# Side-chain swaps in a minibinder against UreE

The target is the urease accessory protein UreE from Corynebacterium.

Target sequence: MIITAIDTNIYDQPEFVEGRDVIGVRFEDLVLDKRIQRVALPGGEELGLRLNHGHPILREGDVLKADDKTVFVVEIIPTDVLVITPSDIHQMGFVAHSLGNRHLPAQFSKPGELTEKAAMIVQYDHTVVSFLDEHGIEYQRTELVPPIPFRHSGHTH

Starting binder sequence: MSLEERLIERAEEVLGLSRSAASVVVRAVERVLLLFGLPPSRLSFPSPRPRAAAAEAIREIFRRPGRPVRESEIRRALDEFEREARRAR

A model of the two together, with the target as the first chain:
């Protein structure tokens, strides 16, 4: 089954779940912006996501699939991360190159998506903290949680 | 009757909700608290931040349809949820 659009969120439309069980489908936070991916449902069924270019990132409670008994929704797995907010594009280039040389998986957010400035998000690692401190680069350690999981965040693609 | 069913009943009563809306509210609170490491079986508000996040989640659910929800009803619902979780222990 191929999903090309996500049109419903149970926190926007609570009545959508009438008479049905809600089943969470777990997503790592860092893959929420992938338009194209395969998703394993509880019970073994696999969905293909092929979302249009410019589709908003997946949010907690987005409806992936529903039938007469069940609603399958996005559940975000929290991750202990560093949200790195360099002061300008030059510093971002330096940080991204330096940490990329360590083979660290990273996500990037645009200004206004997660933080006021553009951010680089990596998993927490104390050696990364030491690097950032040494070079005077701003960051915050946090669990990566939707900023307010049940409201429109203003993020766009 | 499971803890989740009792939580849904409290949400129905305190917030004046249909069962489906109540179940979404309960899920929202549980999901928010899990992000603070507070699983449903130990639903409690040991500090102001998890409680404020749960209250905001409830408030947001009712913002879009324009249905007013009083702050006192939200506080009472959270108190009832914590009470039910303690009784289940």
């Amino acid at each position: 089954m191929i999903i090309t659009a996500i049109d419903t969120n149970i926190y926007d439309q609570p009545e959508f779940v009438e008479g049905r069980d809600v089943i969470g489908v777990r997503f790592e936070d860092l893959v929420l912006d992938k338009r194209i991916q395969r998703v394993a449902l509880p019970g073994g069924e696999e969905l293909g996501l092929r979302l249009n270019h410019g589709h908003p990132i997946l949010r907690e409670g987005d409806v992936l699939k529903a039938d007469d008994k069940t609603v399958f929704v996005v559940e975000i797995i929290p991750t202990d991360v560093l949200v790195i907010t360099p002061s300008d594009i030059h510093q971002m280039g330096f940080v991204a190159h330096s940490l990329g040389n360590r083979h660290l998986p990273a996500q990037f957010s645009k200004p206004g998506e997660l933080t006021e400035k553009a951010a680089m998000i990596v998993q927490y690692d104390h050696t990364v903290v030491s690097f950032l401190d040494e070079h005077g680069i701003e960051y915050q350690r946090t669990e990566l949680v939707p900023p307010i999981p049940f409201r429109h965040s203003g993020h766009t693609h | 009757m499971s803890l989740e069913e009792r939580l849904i009943e409290r949400a129905e009563e305190v917030l004046g909700l249909s069962r489906s809306a109540a179940s979404v509210v309960v899920r929202a609170v549980e999901r928010v608290l899990l992000l603070f490491g507070l699983p449903p079986s130990r639903l409690s508000f040991p500090s102001p931040r998890p409680r404020a996040a749960a209250a905001e989640a409830i408030r947001e659910i009712f913002r879009r349809p324009g249905r007013p929800v009083r702050e006192s009803e939200i506080r009472r619902a959270l108190d009832e949820f914590e009470r039910e979780a303690r009784r289940a222990r």

None of these binders has been made or tested, so every structure and binding effect is computed rather than measured.

## Helix 2 and its neighbouring helices

Does E60R improve binding, or is it a liability? The binder's E60 lies in helix 3 and has no steady contact with the target. The prediction is neutral, so the starting design remains the parent, the best design so far. The variant cannot be placed on the target with confidence, leaving any arginine contacts unknown.

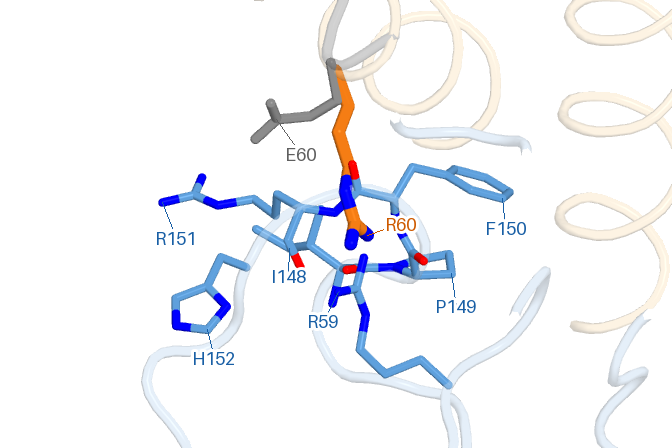
Binder swap E60R overlaid on the parent's pose, with the old side chain gray, the new one orange, and target residues including R59, F150 and R151 blue. Each close-up shows one of several predicted models, with close polar atoms joined by dashes; the text goes by what most predictions agree on, which may be fewer bonds.

Should S23D/V24A be considered a gain-of-binding variant? In binder helix 2, S23 grazes target V17, while V24 rests against target I10, Y11, P14 and V17. No, it is predicted to lose binding, and the parent stays. Its pose is uncertain. Alanine may cover that hydrophobic patch poorly, or aspartate may be unwelcome beside it, but the two effects cannot be separated.

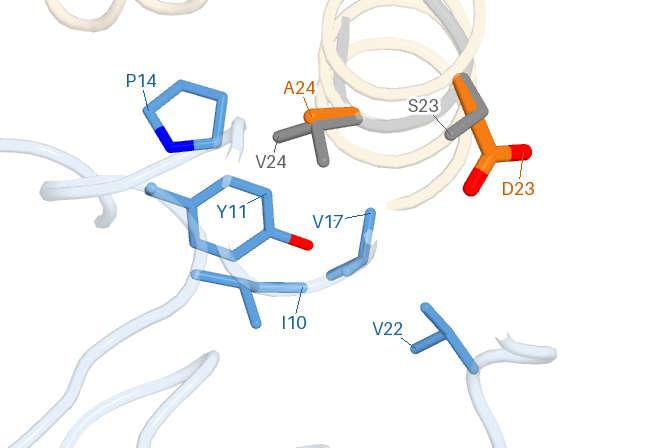
S23D/V24A overlaid on the parent's pose, with target I10, Y11, P14, V17 and V22.

Is binding to the target preserved in the E4R/E60D variant? Neither binder glutamate, E4 in helix 1 or E60 in helix 3, touches the target consistently. Predicted binding is preserved and greatly improved, and this variant becomes the parent.

R4 forms a salt bridge with target E75, while D60 finds no lasting partner. Binder I61 now meets target P14, and binder R31 gains contact with target Y11 but loses its salt bridge to target E60. A positive charge near E75 plausibly helps, although neither swap is tried alone.

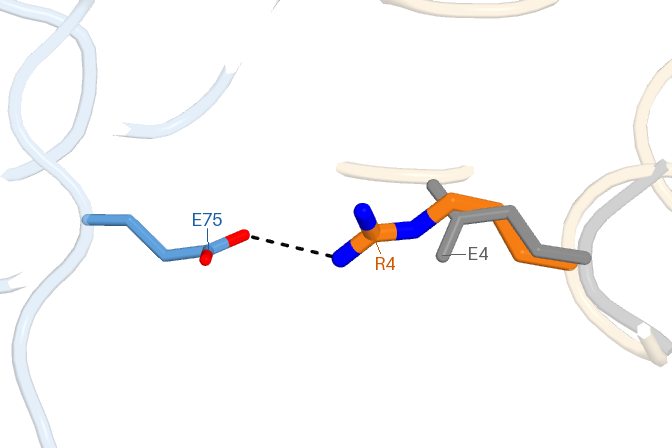
E4R beside target E75, with the earlier binder overlaid on the new pose.

## Helix 2 and the loop that follows

Does L34G/F36Y help binding, or hinder it? Binder L34 lies against target P78 and V145 and shares a backbone hydrogen bond with V145, while binder F36 touches target L114. The pair is a predicted liability and is dropped.

G34 keeps the hydrogen bond but loses the packing, and Y36 touches target E113 as well as L114. Binder L35 parts from target P147, while binder R27 gains a backbone hydrogen bond to target Y11. Losing leucine's bulk and helix preference is a likely cost, though the tyrosine may contribute.

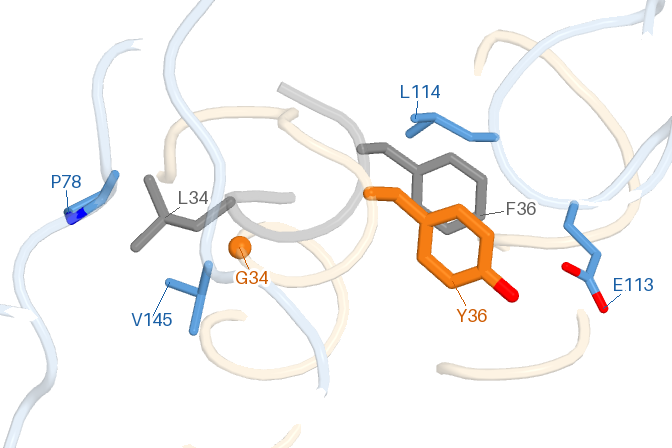
L34G/F36Y with target P78, E113, L114 and V145.

Does A28W count as a gain-of-binding swap? The methyl group of binder A28, in helix 2, sits against target Y11. No, the computed loss is large, and alanine stays. No reliable pose emerges, but a reasonable inference is that tryptophan cannot fit where the helix comes so close to Y11.

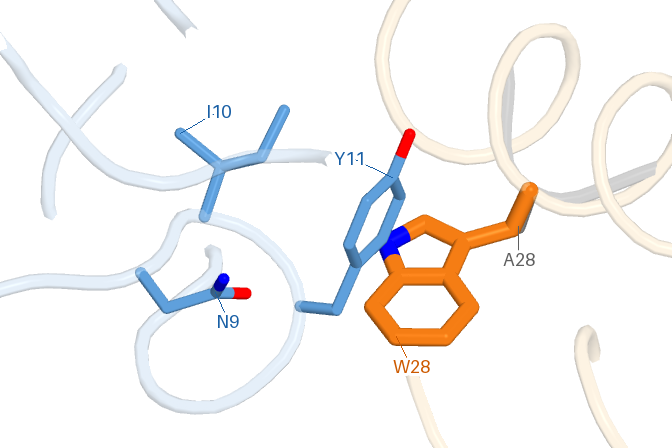
A28W overlaid on the parent's pose, with target N9, I10 and Y11.

Is binding preserved with G37E? G37, in the binder loop after helix 2, makes a backbone hydrogen bond to target T142. No, predicted binding is sharply reduced, and the parent is unchanged. The variant's placement is uncertain. The loop may need glycine's small size or backbone freedom, and a charge could sit badly among the nearby hydrophobic target residues.

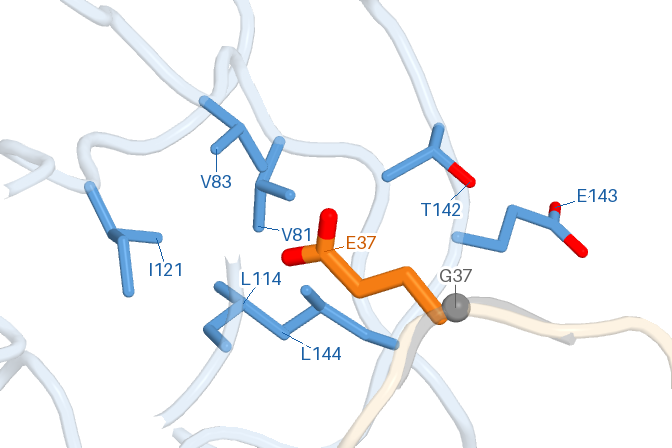
G37E overlaid on the parent's pose, with target V83, L114, T142 and L144.

Does A21V improve binding, or is it a liability? Binder A21, early in helix 2, only brushes target E18. It improves predicted binding, and V21 joins the parent. Valine packs against target P14 and E18, suggesting that its extra carbons fill space that alanine leaves open.

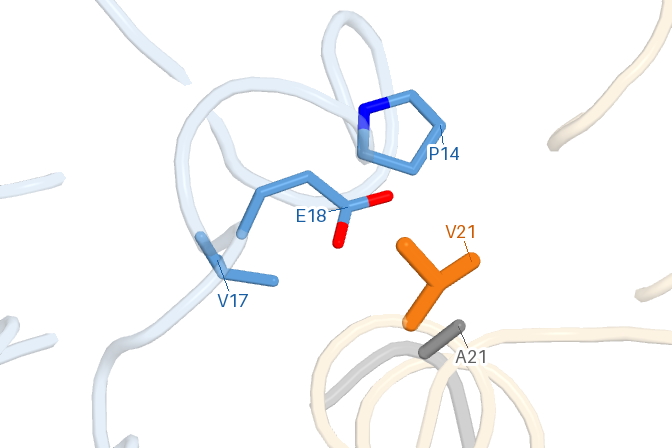
A21V with target P14, V17 and E18.

Should R27Y be considered a gain-of-binding variant? Binder R27, in the middle of helix 2, lies against target Y11 and V22, hydrogen-bonds to the V22 backbone and forms a salt bridge with target E75. No, it loses a great deal of predicted binding, so arginine is kept.

Tyrosine contacts target I10, Y11, V22 and V73 but makes neither polar link. Binder S18 also loses its hydrogen bond to target E18, and binder S20 trades bonds to the target backbone at V17 and R20 for one at E18. Added hydrophobic contact apparently cannot replace this polar network.

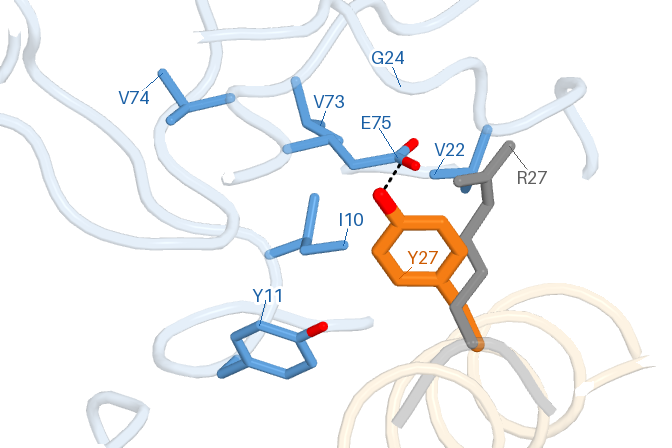
R27Y with target I10, Y11, V22, V73 and E75.

## Position 65 in helix 3

Is binding preserved in the P65L variant? Binder P65 makes no lasting contact with the target. Binding is predicted to be preserved and improved, so L65 is carried forward. Leucine reaches target P14 and E15, and neighbouring binder R64 settles against target D12 and P14. The benefit may come from this wider contact, from removing proline's constraint on the helix, or both.

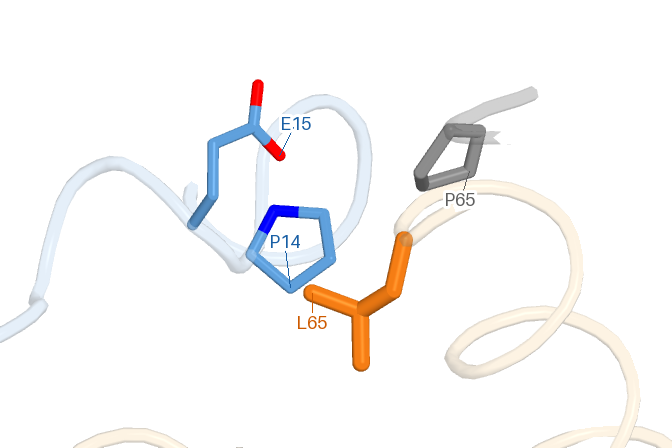
P65L with target P14 and E15.

Is L65M an improvement or a liability? The parent's L65 rests on target P14 and E15. It is neither in the prediction, and leucine stays. Methionine touches the same residues, which suggests that either hydrophobic side chain covers this spot adequately.

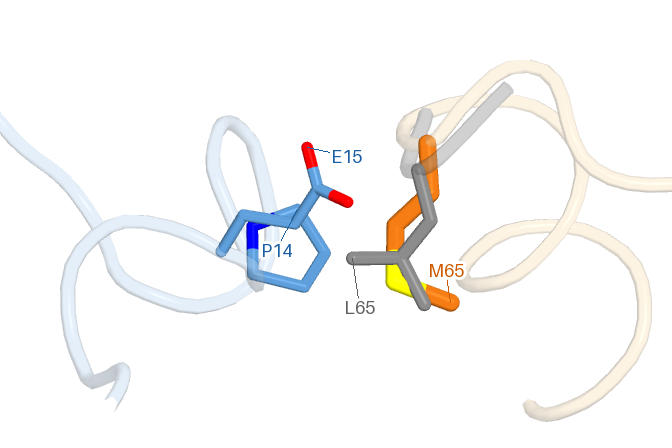
L65M with target P14 and E15.

## Around the two ends of helix 2

Is L34M a gain-of-binding variant? Binder L34 contacts target P78 and V145, with a backbone hydrogen bond to the latter. No, the computed effect is neutral, and the parent stands. Methionine retains both the packing and the bond, consistent with a position that suits a sizeable hydrophobic group without demanding leucine's exact shape.

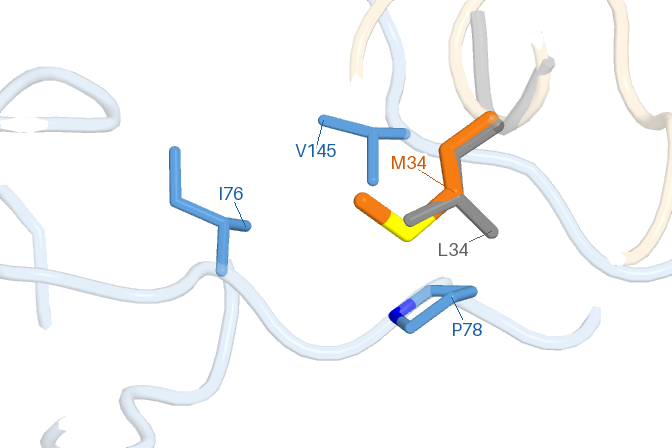
L34M with target I76, P78 and V145.

Does binding hold up in the G37F variant? The binder's loop glycine is hydrogen-bonded through its backbone to target T142. No, modelled binding is reduced, and G37 stays.

Phenylalanine packs against target V83, L114, T115 and T142, and binder S23 meets target V22. However, binder L34 loses its backbone bond to target V145, and binder R49 leaves target G112. Since glutamate also fares poorly here, accommodating a large side chain may disturb how the loop sits.

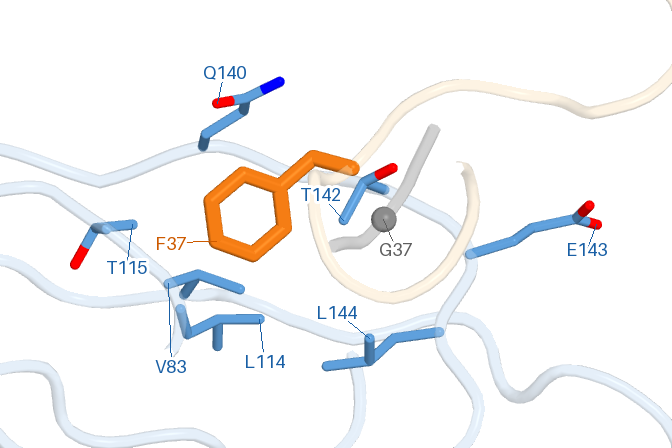
G37F with target V83, L114, T115 and T142.

Does V21M improve binding, or weaken it? In the current parent, binder V21 leans on target E18. Neither, as predicted binding is about the same, and valine is retained.

Methionine spans target P14, V17 and E18, and binder R64 gains hydrogen bonds to the target backbone at Y11 and D12. Meanwhile, binder S20 exchanges its bonds to target V17 and R20 for one to E18, and binder V24 loses target I10. These gains and losses may cancel.

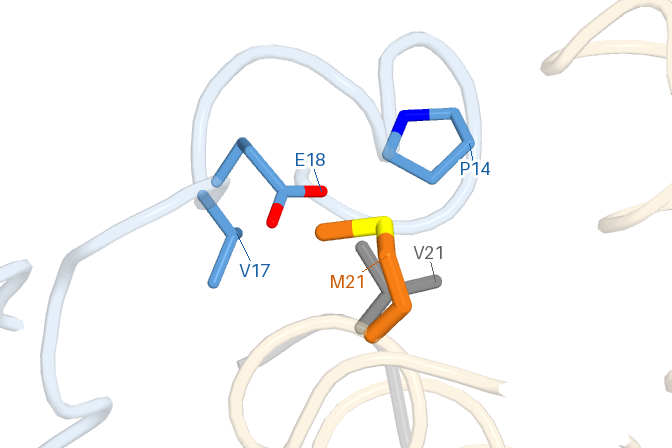
V21M with target P14, V17 and E18.

Should L35R be considered a gain-of-binding variant? Binder L35, late in helix 2, sits against target P147. Yes, it is predicted to gain binding, and it becomes the parent.

Arginine only skims target L114, L144 and V145, and binder G37 loses its hydrogen bond to target T142, so the contacts do not explain the gain. Longer-range attraction to this acidic target is one possibility.

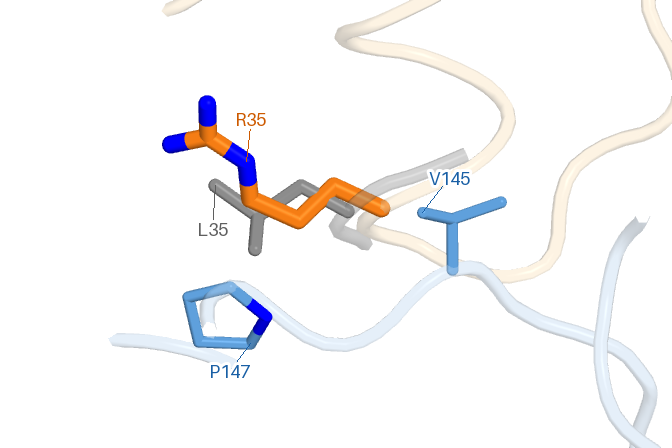
L35R with target V145 and P147.

## The helix 2 face toward target Y11 and E18

Is binding preserved in the A28P variant? Binder A28 nestles against target Y11. No, predicted binding falls steeply, and the swap is discarded. Proline still touches Y11, but binder V24 loses target I10 and binder R49 loses target T115. Lacking a backbone amide hydrogen, proline probably distorts the helix. Together with A28W, this suggests a need for a residue that is both small and helix-friendly.

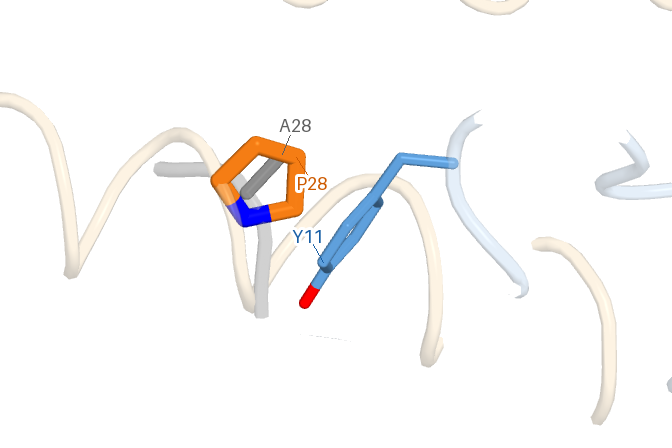
A28P with target Y11.

Does V21Y improve binding, or is it a liability? Binder V21 has target E18 as its packing partner. The modelled effect is neutral, so the parent keeps valine.

Tyrosine contacts target E15, V17 and E18 and hydrogen-bonds to E18. Binder R64 gains bonds to the target backbone, but binder S18 and S20 lose hydrogen bonds of their own. As with methionine, growing beyond valine seems to rearrange contacts without net benefit.

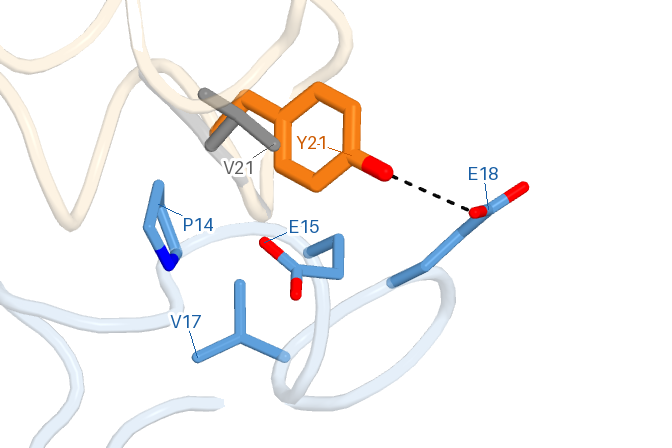
V21Y with target P14, E15, V17 and E18.

Does R31W qualify as a gain-of-binding variant? Binder R31 lies against target Y11 and E60. No, predicted binding is essentially unchanged, and arginine stays. Tryptophan keeps the contact with target E60 but not Y11, while binder R35 settles onto target V145 and binder R49 leaves target T115. A positive charge at position 31 therefore appears dispensable in this parent.

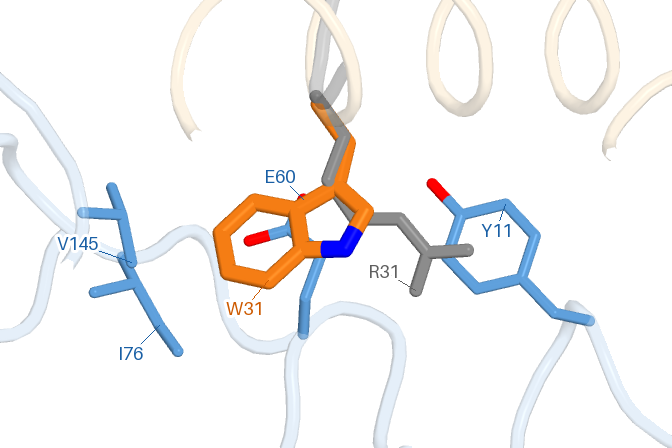
R31W with target Y11, E60, I76 and V145.

## The whole interface

Which design comes out best? It is the one carrying E4R/A21V/L35R/E60D/P65L, which has a confidently modelled interface and is predicted to bind far better than the start.

Final binder sequence: MSLRERLIERAEEVLGLSRSVASVVVRAVERVLLRFGLPPSRLSFPSPRPRAAAAEAIRDIFRRLGRPVRESEIRRALDEFEREARRAR

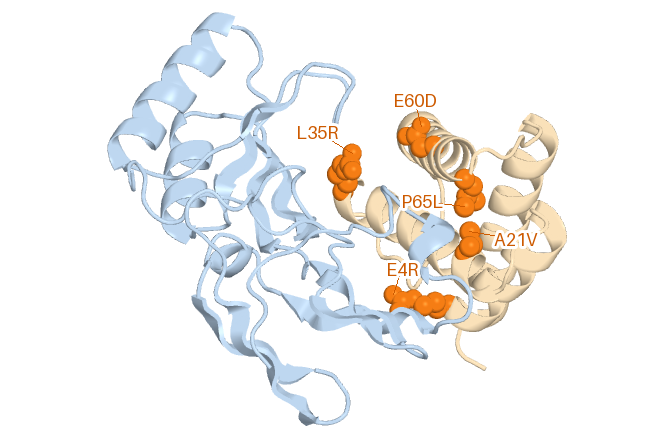
The final complex, with the target pale blue, the binder pale orange and the side chains that differ from the start as orange spheres.

What does this target want from a binder? The predictions favor an interface built on helix 2, with hydrophobic V24 against target I10, Y11 and V17, and a small alanine at 28 against Y11. They favor arginine at 27, which links to target E75 and the V22 backbone. Binder R4 also pairs with E75, though its benefit is seen only alongside E60D. Binder S18 and S20 add hydrogen bonds around target E18.

Toward the edges, the predictions favor valine or a larger side chain at binder position 21, and leucine or methionine at 34 and 65. Glycine is preferred at 37, and arginine over leucine at 35 for unclear reasons, while position 31 accepts arginine or tryptophan.

They argue against bulk or proline at 28, glutamate or phenylalanine at 37, tyrosine at 27, and the pairs S23D/V24A and L34G/F36Y. Extra packing tends to help predicted binding when it fills open space, and to bring no gain when it displaces existing hydrogen bonds or salt bridges.